The target was a protein of unknown function from Atopobiaceae.

Target sequence: MGAVNPDYYTQRKVEPIDVIERVCEGLDGRSAWLLGNVLKYALRAGYKTDDPTEDLTKAHNYAHRLVTGYWADE

Starting nanobody, numbered sequentially along its chain: QWQLVESGGGLVQAGGSLRLSCTASGFDFSGSWFLWYRQTAGNEREWVAFILVSGSTSYADSVKGRFTISRDNAKNTVYLQMNSLKPEDTAVYYCAANDMTSSEGRHWGQGTPVTVSS

This is the structural model for those sequences.
């Protein structure tokens, strides 16, 4: 066993949608929609655009709404 | 490009039923989440029902047991079966989609009005 946890290097073929739905299953739809979008944009950051900041900002806005009940840019 | 078109709204007596349809095109239907929202004048859109890619569903407490969301991937259509309708169900009903795999953003339909008379 190496000094670093080697298991997170063994990479697994887990599609983002599988993770998102596993986390969101059983939640009420409002919470599931908000949390699902937090996860979608967090998992997408750096893959879809050259600059991950746009996706991270979106993830932040959904998380802010989930926590406070208001959009971050209100 | 993408499109969501709601239909099936109208005027109905309290205790009656309606089935709303939402037909989608221009994005990955089977890889999307679908929701129904409703809105009365002067208020925020209220979430009503939710269906995952897996087909799992959830409902707002105010409609649980009376409303059923379903999807038909072959027809690219989502349904909201509304039974035991009450005057407080009067609203404009919106279909919403979020492609959870590839496309950007949330897509909204234009809405279909439902009026439940007492």
């Amino acid at each position: 066993m190496g000094a670093v946890n080697p298991d997170y290097y063994t990479q697994r073929k887990v599609e983002p949608i599988d993770v998102i739905e596993r986390v969101c299953e059983g939640l009420d739809g409002r919470s599931a929609w908000l949390l699902g979008n937090v996860l979608k944009y967090a998992l997408r950051a750096g893959y879809k655009t050259d600059d991950p900041t746009e996706d991270l900002t979106k993830a932040h806005n959904y998380a802010h709404r989930l926590v406070t009940g208001y959009w971050a840019d209100e | 490009q993408w499109q969501l078109v709601e239909s099936g709204g109208g005027l109905v007596q309290a205790g009656g039923s309606l089935r709303l349809s939402c037909t989608a095109s221009g994005f990955d239907f089977s890889g999307s989440w679908f929701l129904w929202y409703r809105q009365t004048a002067g208020n925020e859109r209220e979430w009503v029902a939710f269906i995952l890619v897996s087909g799992s569903t959830s409902y707002a407490d105010s409609v649980k047991g009376r409303f059923t969301i379903s999807r038909d991937n072959a027809k690219n259509t989502v349904y909201l079966q509304m039974n035991s309708l009450k005057p407080e169900d009067t609203a404009v009903y919106y279909c919403a989609a979020n492609d959870m795999t590839s496309s950007e953003g949330r897509h909204w339909g234009q809405g279909t009005p439902v009026t439940v008379s007492s």

Every structure and outcome described here was predicted by computer from the modelled interface, and none was measured.

## Design 1: positions 56 and 101

The binder's serine 56 was changed to arginine and threonine 101 to asparagine. Ser56, in CDR2, had only grazed target Glu25, as Thr101, in CDR3, had grazed target Ile17. The model rated this design less likely to bind, so the starting nanobody remained the working design. The variant could not be placed reliably, leaving the cause unclear.

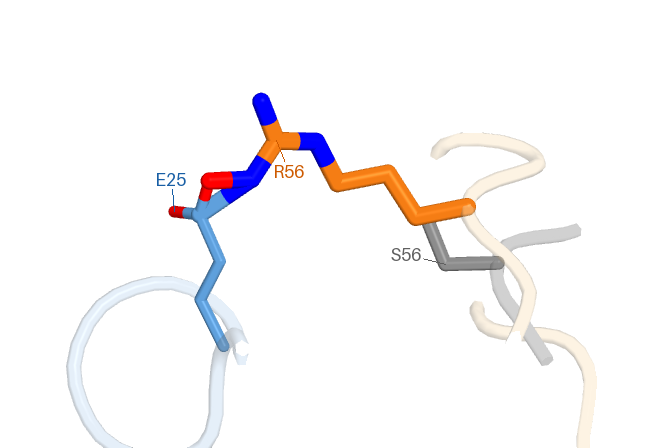
Serine 56 to arginine beside target Glu25, with the old side chain gray, the new one orange and the target blue. Throughout, dashed lines are the polar contacts of just the one model drawn; the text goes by what most predictions agree on, which may be fewer bonds.

## Design 2: positions 53 and 100

This design changed valine 53 to histidine and methionine 100 to glutamine. Val53, in CDR2, had touched target Ile17 and Glu21, while Met100, in CDR3, had lain across target Ile17, Ile20, Gly36 and Lys40. Binding was predicted to be less likely. No dependable complex emerged, but polar glutamine may have been a poor match for methionine's largely nonpolar site.

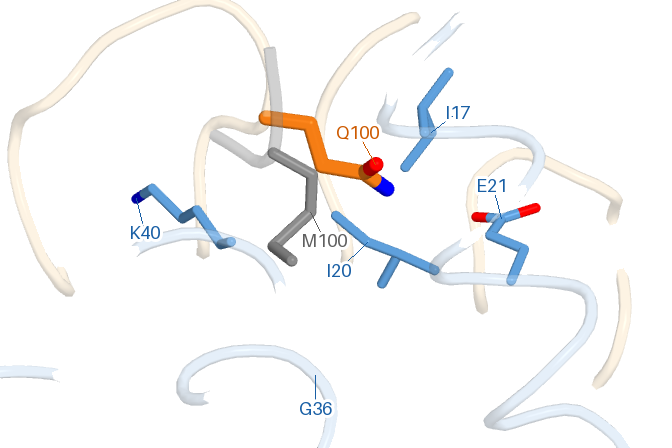
Methionine 100 to glutamine, overlaid on the earlier pose, with target Ile17, Ile20, Gly36 and Lys40.

## Design 3: positions 33 and 106

The binder's tryptophan 33 went to asparagine and arginine 106 to methionine. The tryptophan, in CDR1, had covered target Ile20, Glu21, Cys24, Ala32 and Gly36 and hydrogen-bonded to Glu21. Arg106, in CDR3, had rested against the target's own Trp33. By the model, the result was far less likely to bind. Its position was uncertain, plausibly because asparagine could not cover the helical surface as the broad indole ring had.

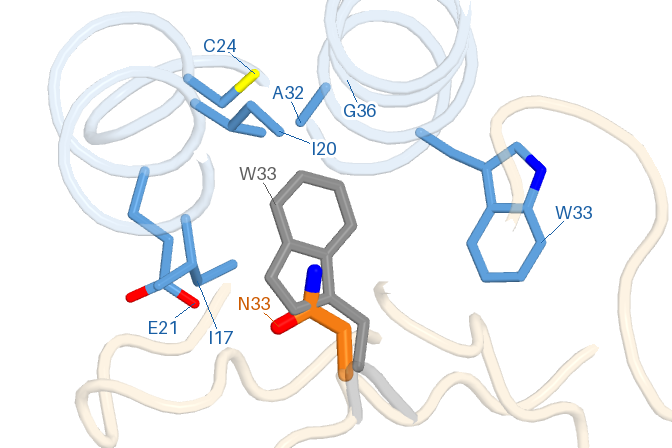
Binder tryptophan 33 to asparagine, overlaid on the earlier pose, with target Ile20, Glu21, Cys24 and Ala32.

## Design 4: positions 52 and 53

In CDR2, leucine 52 and valine 53 were both changed to tyrosine. Each had touched target Glu21, and Val53 had also reached target Ile17. The predicted chance of binding fell. The model found no clear arrangement, perhaps because two adjacent aromatic rings crowded the target helix.

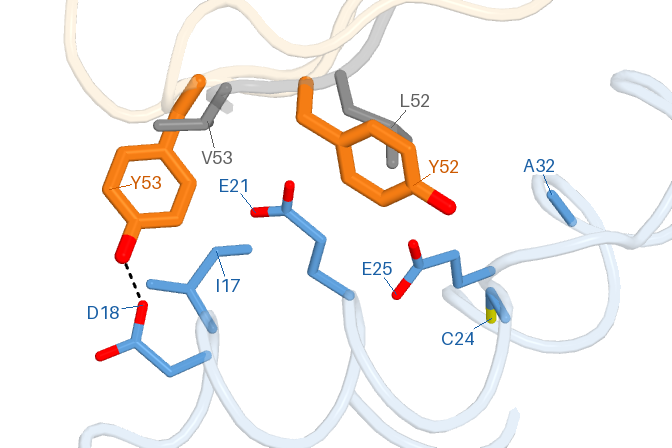
Leucine 52 and valine 53 to tyrosine, near target Ile17, Glu21, Cys24 and Glu25.

## Design 5: positions 54 and 100

The changes were serine 54 to asparagine and methionine 100 to glutamate. The backbone of Ser54, in CDR2, had hydrogen-bonded to target Glu21, and Met100 had covered the patch around target Ile17 and Ile20. The model judged binding much less likely and gave no trustworthy contacts. Burying a charge against isoleucines would be costly, which may explain the drop.

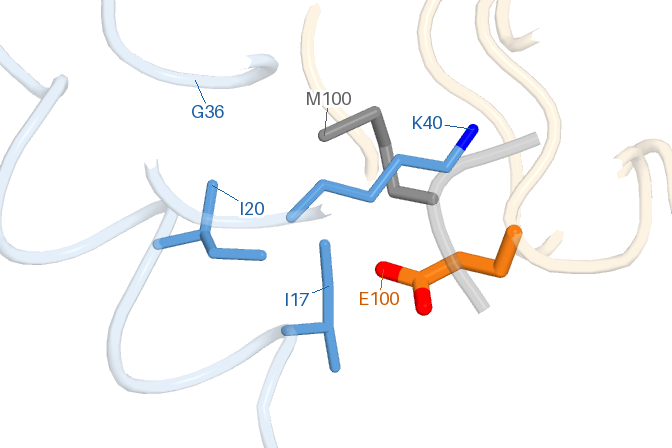
Methionine 100 to glutamate, overlaid on the earlier pose, with target Ile17, Ile20, Gly36 and Lys40.

## Design 6: positions 54 and 98

Here serine 54 went to alanine and asparagine 98 to histidine. Ser54 had bonded to target Glu21 through its backbone, and Asn98, in CDR3, had leaned on target Trp33. This pair came out less likely to bind in the model. With no reliable structure, neither change could be singled out, though histidine may have been too bulky.

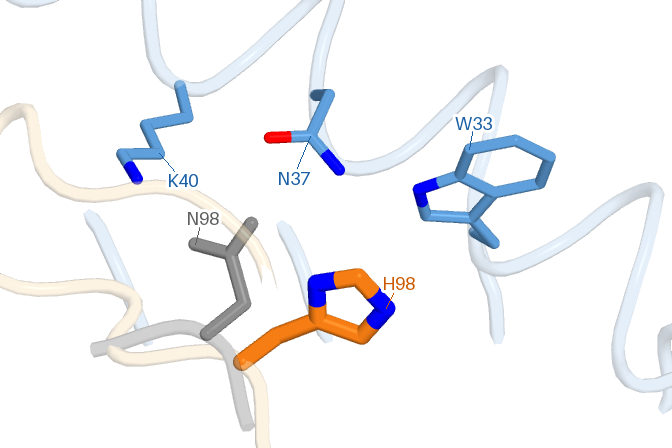
Asparagine 98 to histidine, near target Trp33, Asn37 and Lys40.

## Design 7: positions 52 and 98

Leucine 52 was changed to methionine and asparagine 98 to serine. The old residues had touched target Glu21 and Trp33, respectively. The model found this variant more likely to bind, and it became the working design.

Met52 reached target Cys24 as well as Glu21, while Ser98 stayed against target Trp33 and hydrogen-bonded to Asn37. Binder Leu35, Ala96 and Arg106 picked up contacts with target Gly29, Trp33 and Trp71, respectively, although Val53 stopped packing against target Glu21. Methionine's flexible reach, serine's compact hydroxyl or both could have helped.

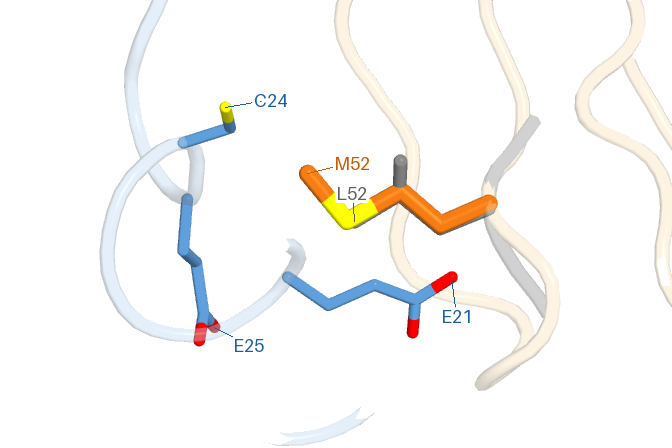
Leucine 52 to methionine, near target Glu21, Cys24 and Glu25.

## Design 8: positions 33 and 52

This design changed the binder's tryptophan 33 to asparagine and methionine 52 to arginine. Both had pressed against target Glu21 and Cys24, with the tryptophan extending to Ala32 and Gly36. Predicted binding became far less likely, and the nanobody had no settled placement. Arginine could in principle pair with a nearby glutamate, but it apparently could not make up for the missing ring.

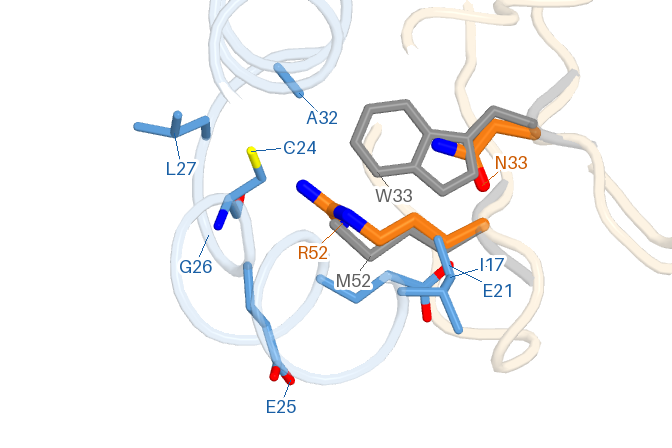
Binder tryptophan 33 to asparagine and methionine 52 to arginine, overlaid on the earlier pose, with target Glu21, Cys24 and Ala32.

## Design 9: positions 50 and 58

In CDR2, phenylalanine 50 went to tyrosine and serine 58 to asparagine. Phe50 had sat on target Gly29 and Ala32, and Ser58 had hydrogen-bonded to the backbone of target Leu27. Binding was more likely by the model, making this the working design.

Tyr50 kept the ring's contacts and bonded to the Leu27 backbone, while Asn58 bonded to the backbones of target Gly26 and Leu27. Binder Ser56 settled against target Glu25. Satisfying this loop's polar backbone probably outweighed losing the recent Leu35 and Ala96 contacts and the Ser98 bond to target Asn37.

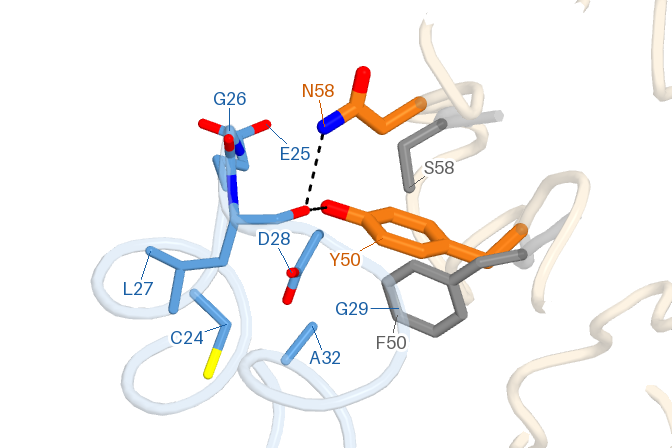
Phenylalanine 50 to tyrosine and serine 58 to asparagine, near target Gly26, Leu27, Gly29 and Ala32.

## Design 10: positions 50 and 105

The changes were tyrosine 50 to tryptophan and glycine 105 to alanine. Tyr50 had engaged target Leu27, Gly29 and Ala32, whereas Gly105, in CDR3, had only brushed target Trp33 and Tyr62. The model considered this design less likely to bind. Trp50 kept the Leu27 bond and reached target Cys24, but Ser56 lost its hold on target Glu25, and Ala105 made no lasting contact. The larger ring may have shifted CDR2.

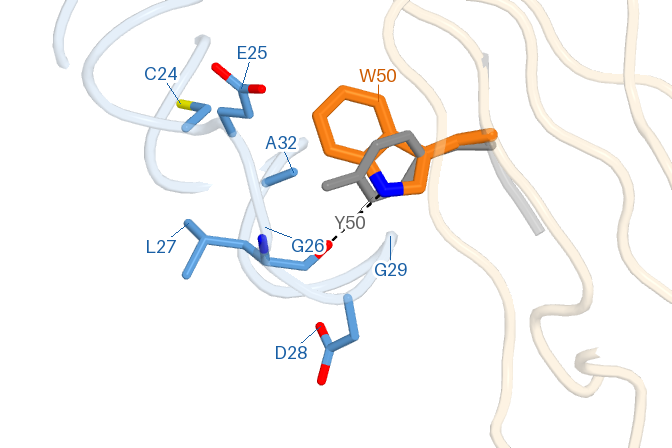
Tyrosine 50 to tryptophan, near target Cys24, Leu27, Gly29 and Ala32.

## Design 11: positions 99 and 102

In CDR3, aspartate 99 was changed to proline and serine 102 to threonine. The Asp99 backbone had hydrogen-bonded to target Lys40, and Ser102 had skimmed target Lys40 and Arg44. This variant was far more likely to bind, according to the model, and took over as the working design.

Pro99 and Thr102 both bonded to Lys40 through their backbones, and the binder's Ser103 backbone switched from Lys40 to target Tyr41. Ser98 regained its bond to target Asn37 and Met100 its packing against Lys40, though Glu104 lost a salt bridge to target Lys58. Proline and threonine both restrict backbone motion, so either may have held the loop in a suitable shape.

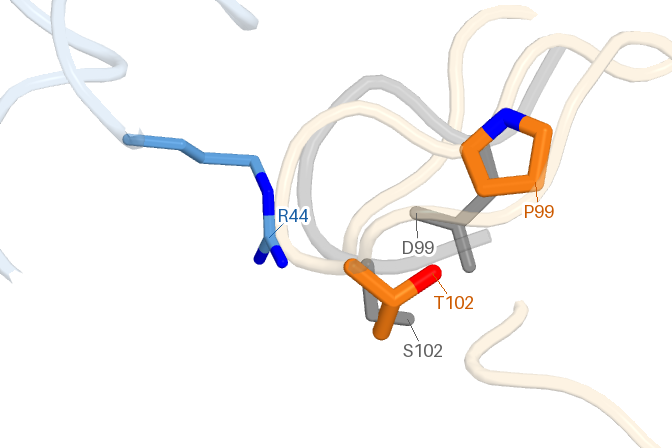
Aspartate 99 to proline and serine 102 to threonine, with target Arg44.

## Design 12: positions 50 and 58

Tyrosine 50 went to glutamine and asparagine 58 to threonine. Both had bonded to the backbone of target Leu27, and Asn58 to that of Gly26 too. The modelled likelihood of binding dropped. Gln50 made only glancing contacts, and Thr58 rested on Gly26 without bonding to it. Losing the ring's packing and the bonds to the loop was the probable cause.

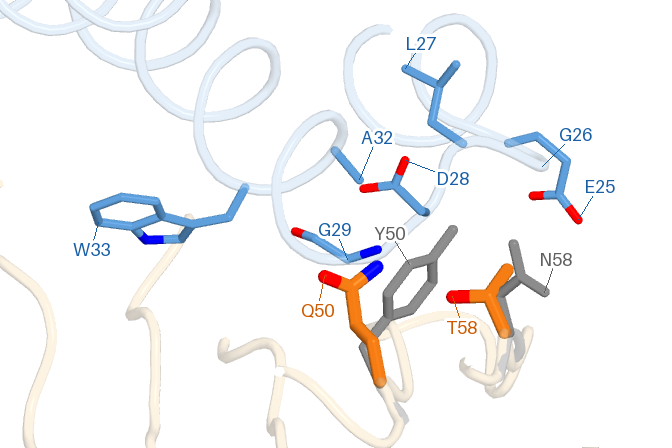
Tyrosine 50 to glutamine and asparagine 58 to threonine, near target Gly26, Leu27, Gly29 and Ala32.

## Design 13: positions 52 and 104

This design changed methionine 52 to isoleucine and glutamate 104 to arginine. Met52 had touched target Glu21 and Cys24, and the backbone of Glu104, in CDR3, had bonded to target Lys40 and Tyr41. The model rated it much less likely to bind and could not position it with confidence. Branched isoleucine may have fitted poorly, or the target's nearby lysines may have repelled arginine.

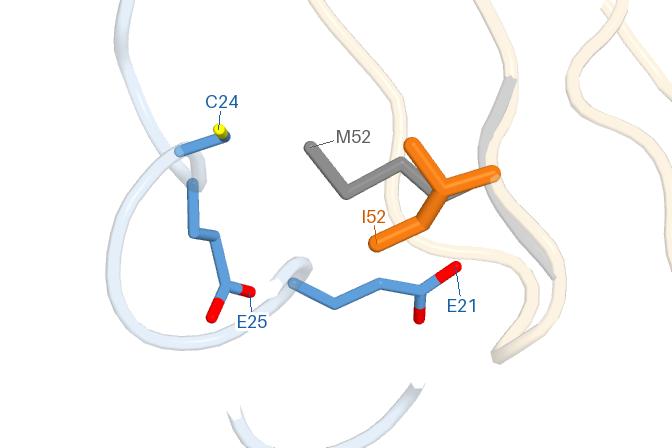
Methionine 52 to isoleucine, overlaid on the earlier pose, with target Glu21, Cys24 and Glu25.

## Design 14: positions 33 and 35

In CDR1, tryptophan 33 went to arginine and leucine 35 to isoleucine. The tryptophan had spanned target Ile20, Glu21, Cys24, Ala32 and Gly36, while Leu35 had no consistent partner. Binding was far less likely in the prediction, which offered no reliable complex. Every design lacking this tryptophan fared similarly, suggesting that its ring mattered, although it was never changed alone.

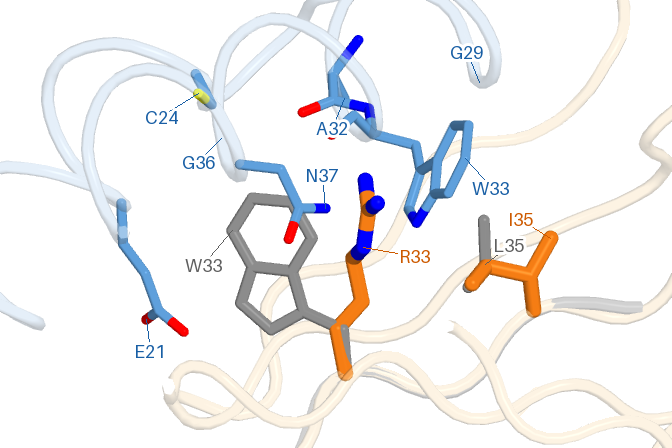
Binder tryptophan 33 to arginine and leucine 35 to isoleucine, overlaid on the earlier pose, with target Glu21, Cys24, Gly29 and Ala32.

## Design 15: positions 56 and 100

Serine 56 was changed to tyrosine and methionine 100 to glutamine. Ser56 had hydrogen-bonded to target Glu25, and Met100 had covered target Ile17, Ile20, Gly36 and Lys40. The predicted chance of binding fell sharply. Tyr56 lay against Glu25 and bonded to the target's Gly26 backbone, which Asn58 released. Gln100 retained only Ile17, so lost nonpolar packing was a likely contributor.

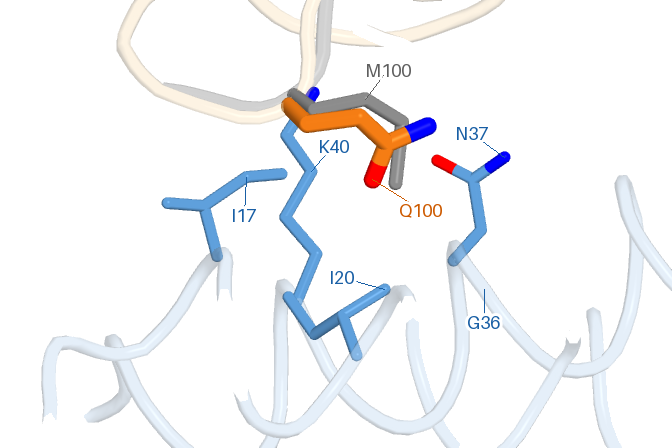
Methionine 100 to glutamine, near target Ile17, Ile20, Gly36 and Lys40.

## Design 16: positions 103 and 106

The changes, both in CDR3, were serine 103 to glutamine and arginine 106 to phenylalanine. The Ser103 backbone had bonded to target Tyr41, and Arg106 had rested on target Trp33. By the model, this design was less likely to bind. Both contacts survived and Gln103 added a backbone bond to target Lys58, but Ser98 lost a hydrogen bond to target Trp33. These contacts did not clearly explain the decline.

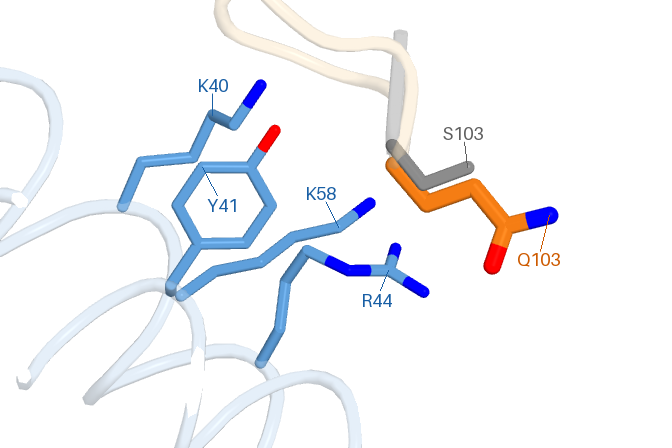
Serine 103 to glutamine, near target Lys40, Tyr41, Arg44 and Lys58.

## Design 17: positions 50 and 98

Tyrosine 50 went to glycine and serine 98 to asparagine. Tyr50 had engaged target Leu27, Gly29 and Ala32, and Ser98 had hydrogen-bonded to target Trp33 and Asn37. The model found binding far less likely. Gly50 made no stable contact, and Asn98 touched target Trp33 but formed neither bond. Both losses probably contributed.

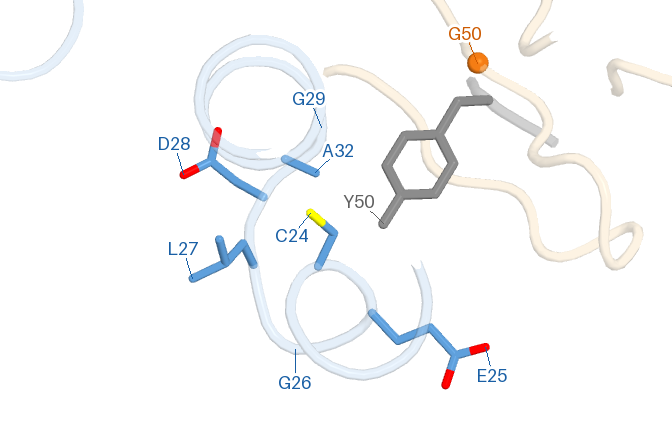
Tyrosine 50 to glycine, near target Leu27, Gly29 and Ala32.

## Design 18: positions 54 and 58

This design changed serine 54 to lysine and asparagine 58 to tyrosine. Ser54 had bonded to target Glu21 through both backbone and side chain, and Asn58 to the backbones of target Gly26 and Leu27. It was predicted to be much less likely to bind. No convincing placement was found, perhaps because larger side chains could not reproduce these close hydrogen bonds.

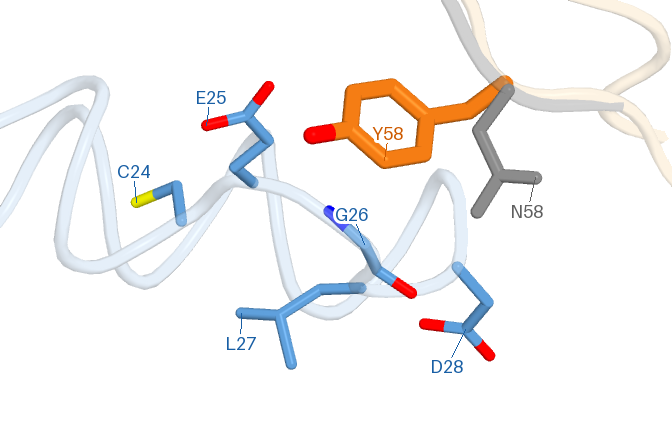
Asparagine 58 to tyrosine, overlaid on the earlier pose, with target Gly26, Leu27 and Asp28.

## Design 19: positions 58 and 100

Asparagine 58 was changed to aspartate and methionine 100 to leucine. Asn58 had held the backbones of target Gly26 and Leu27, and Met100 had stretched from target Ile17 to Lys40. Binding became far less likely in the model.

Asp58 scarcely met the loop, possibly because it lacked asparagine's side-chain hydrogen-bond donor. Leu100 touched only Ile17, which binder Thr101 now also contacted, and Ser98 lost its bond to target Trp33. Leucine's limited reach suggested that position 100 needed length as well as nonpolar character.

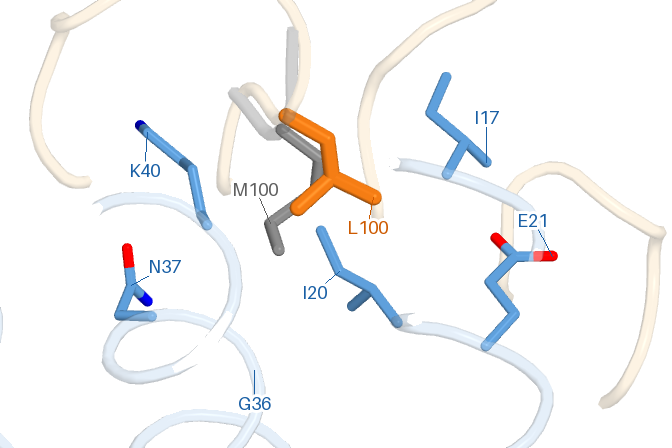
Methionine 100 to leucine, near target Ile17, Ile20, Gly36 and Lys40.

## What the predictions favored

Design 11 ranked best overall and was far more likely to bind than the starting nanobody, by the model. It carried forward Met52 and Ser98 from design 7 and Tyr50 and Asn58 from design 9, adding Pro99 and Thr102.

Its sequence: QWQLVESGGGLVQAGGSLRLSCTASGFDFSGSWFLWYRQTAGNEREWVAYIMVSGSTNYADSVKGRFTISRDNAKNTVYLQMNSLKPEDTAVYYCAASPMTTSEGRHWGQGTPVTVSS

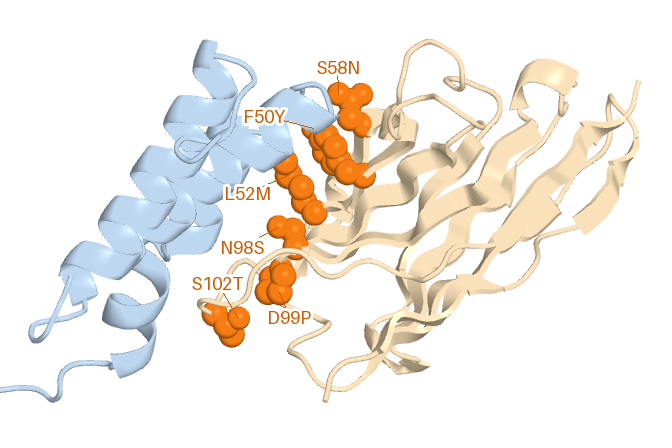
The whole final complex, with the target pale blue, the binder pale orange and side chains that differ from the start as orange spheres.

Because changes came in pairs, preferences at single positions remained inferences. Against the target's helices, the predictions favored a broad tryptophan ring at binder position 33 and long, unbranched methionines at 52 and 100. Along the target's Glu25 to Asp28 loop, beside the binder's framework Trp47, they favored hydrogen-bond donors: tyrosine at 50, serine at 56 and asparagine at 58. Small serines suited binder positions 54 and 98, and a CDR3 carrying Pro99 and Thr102 presented its backbone well to target Lys40 and Tyr41.

The predictions argued against removing the rings at binder positions 33 and 50, putting polar or branched residues at 100, and adding bulk at 52 to 54 or 98. They also disfavored replacing Asn58 with an acid or a large ring, and placing a positive charge at 104, near the target's lysines.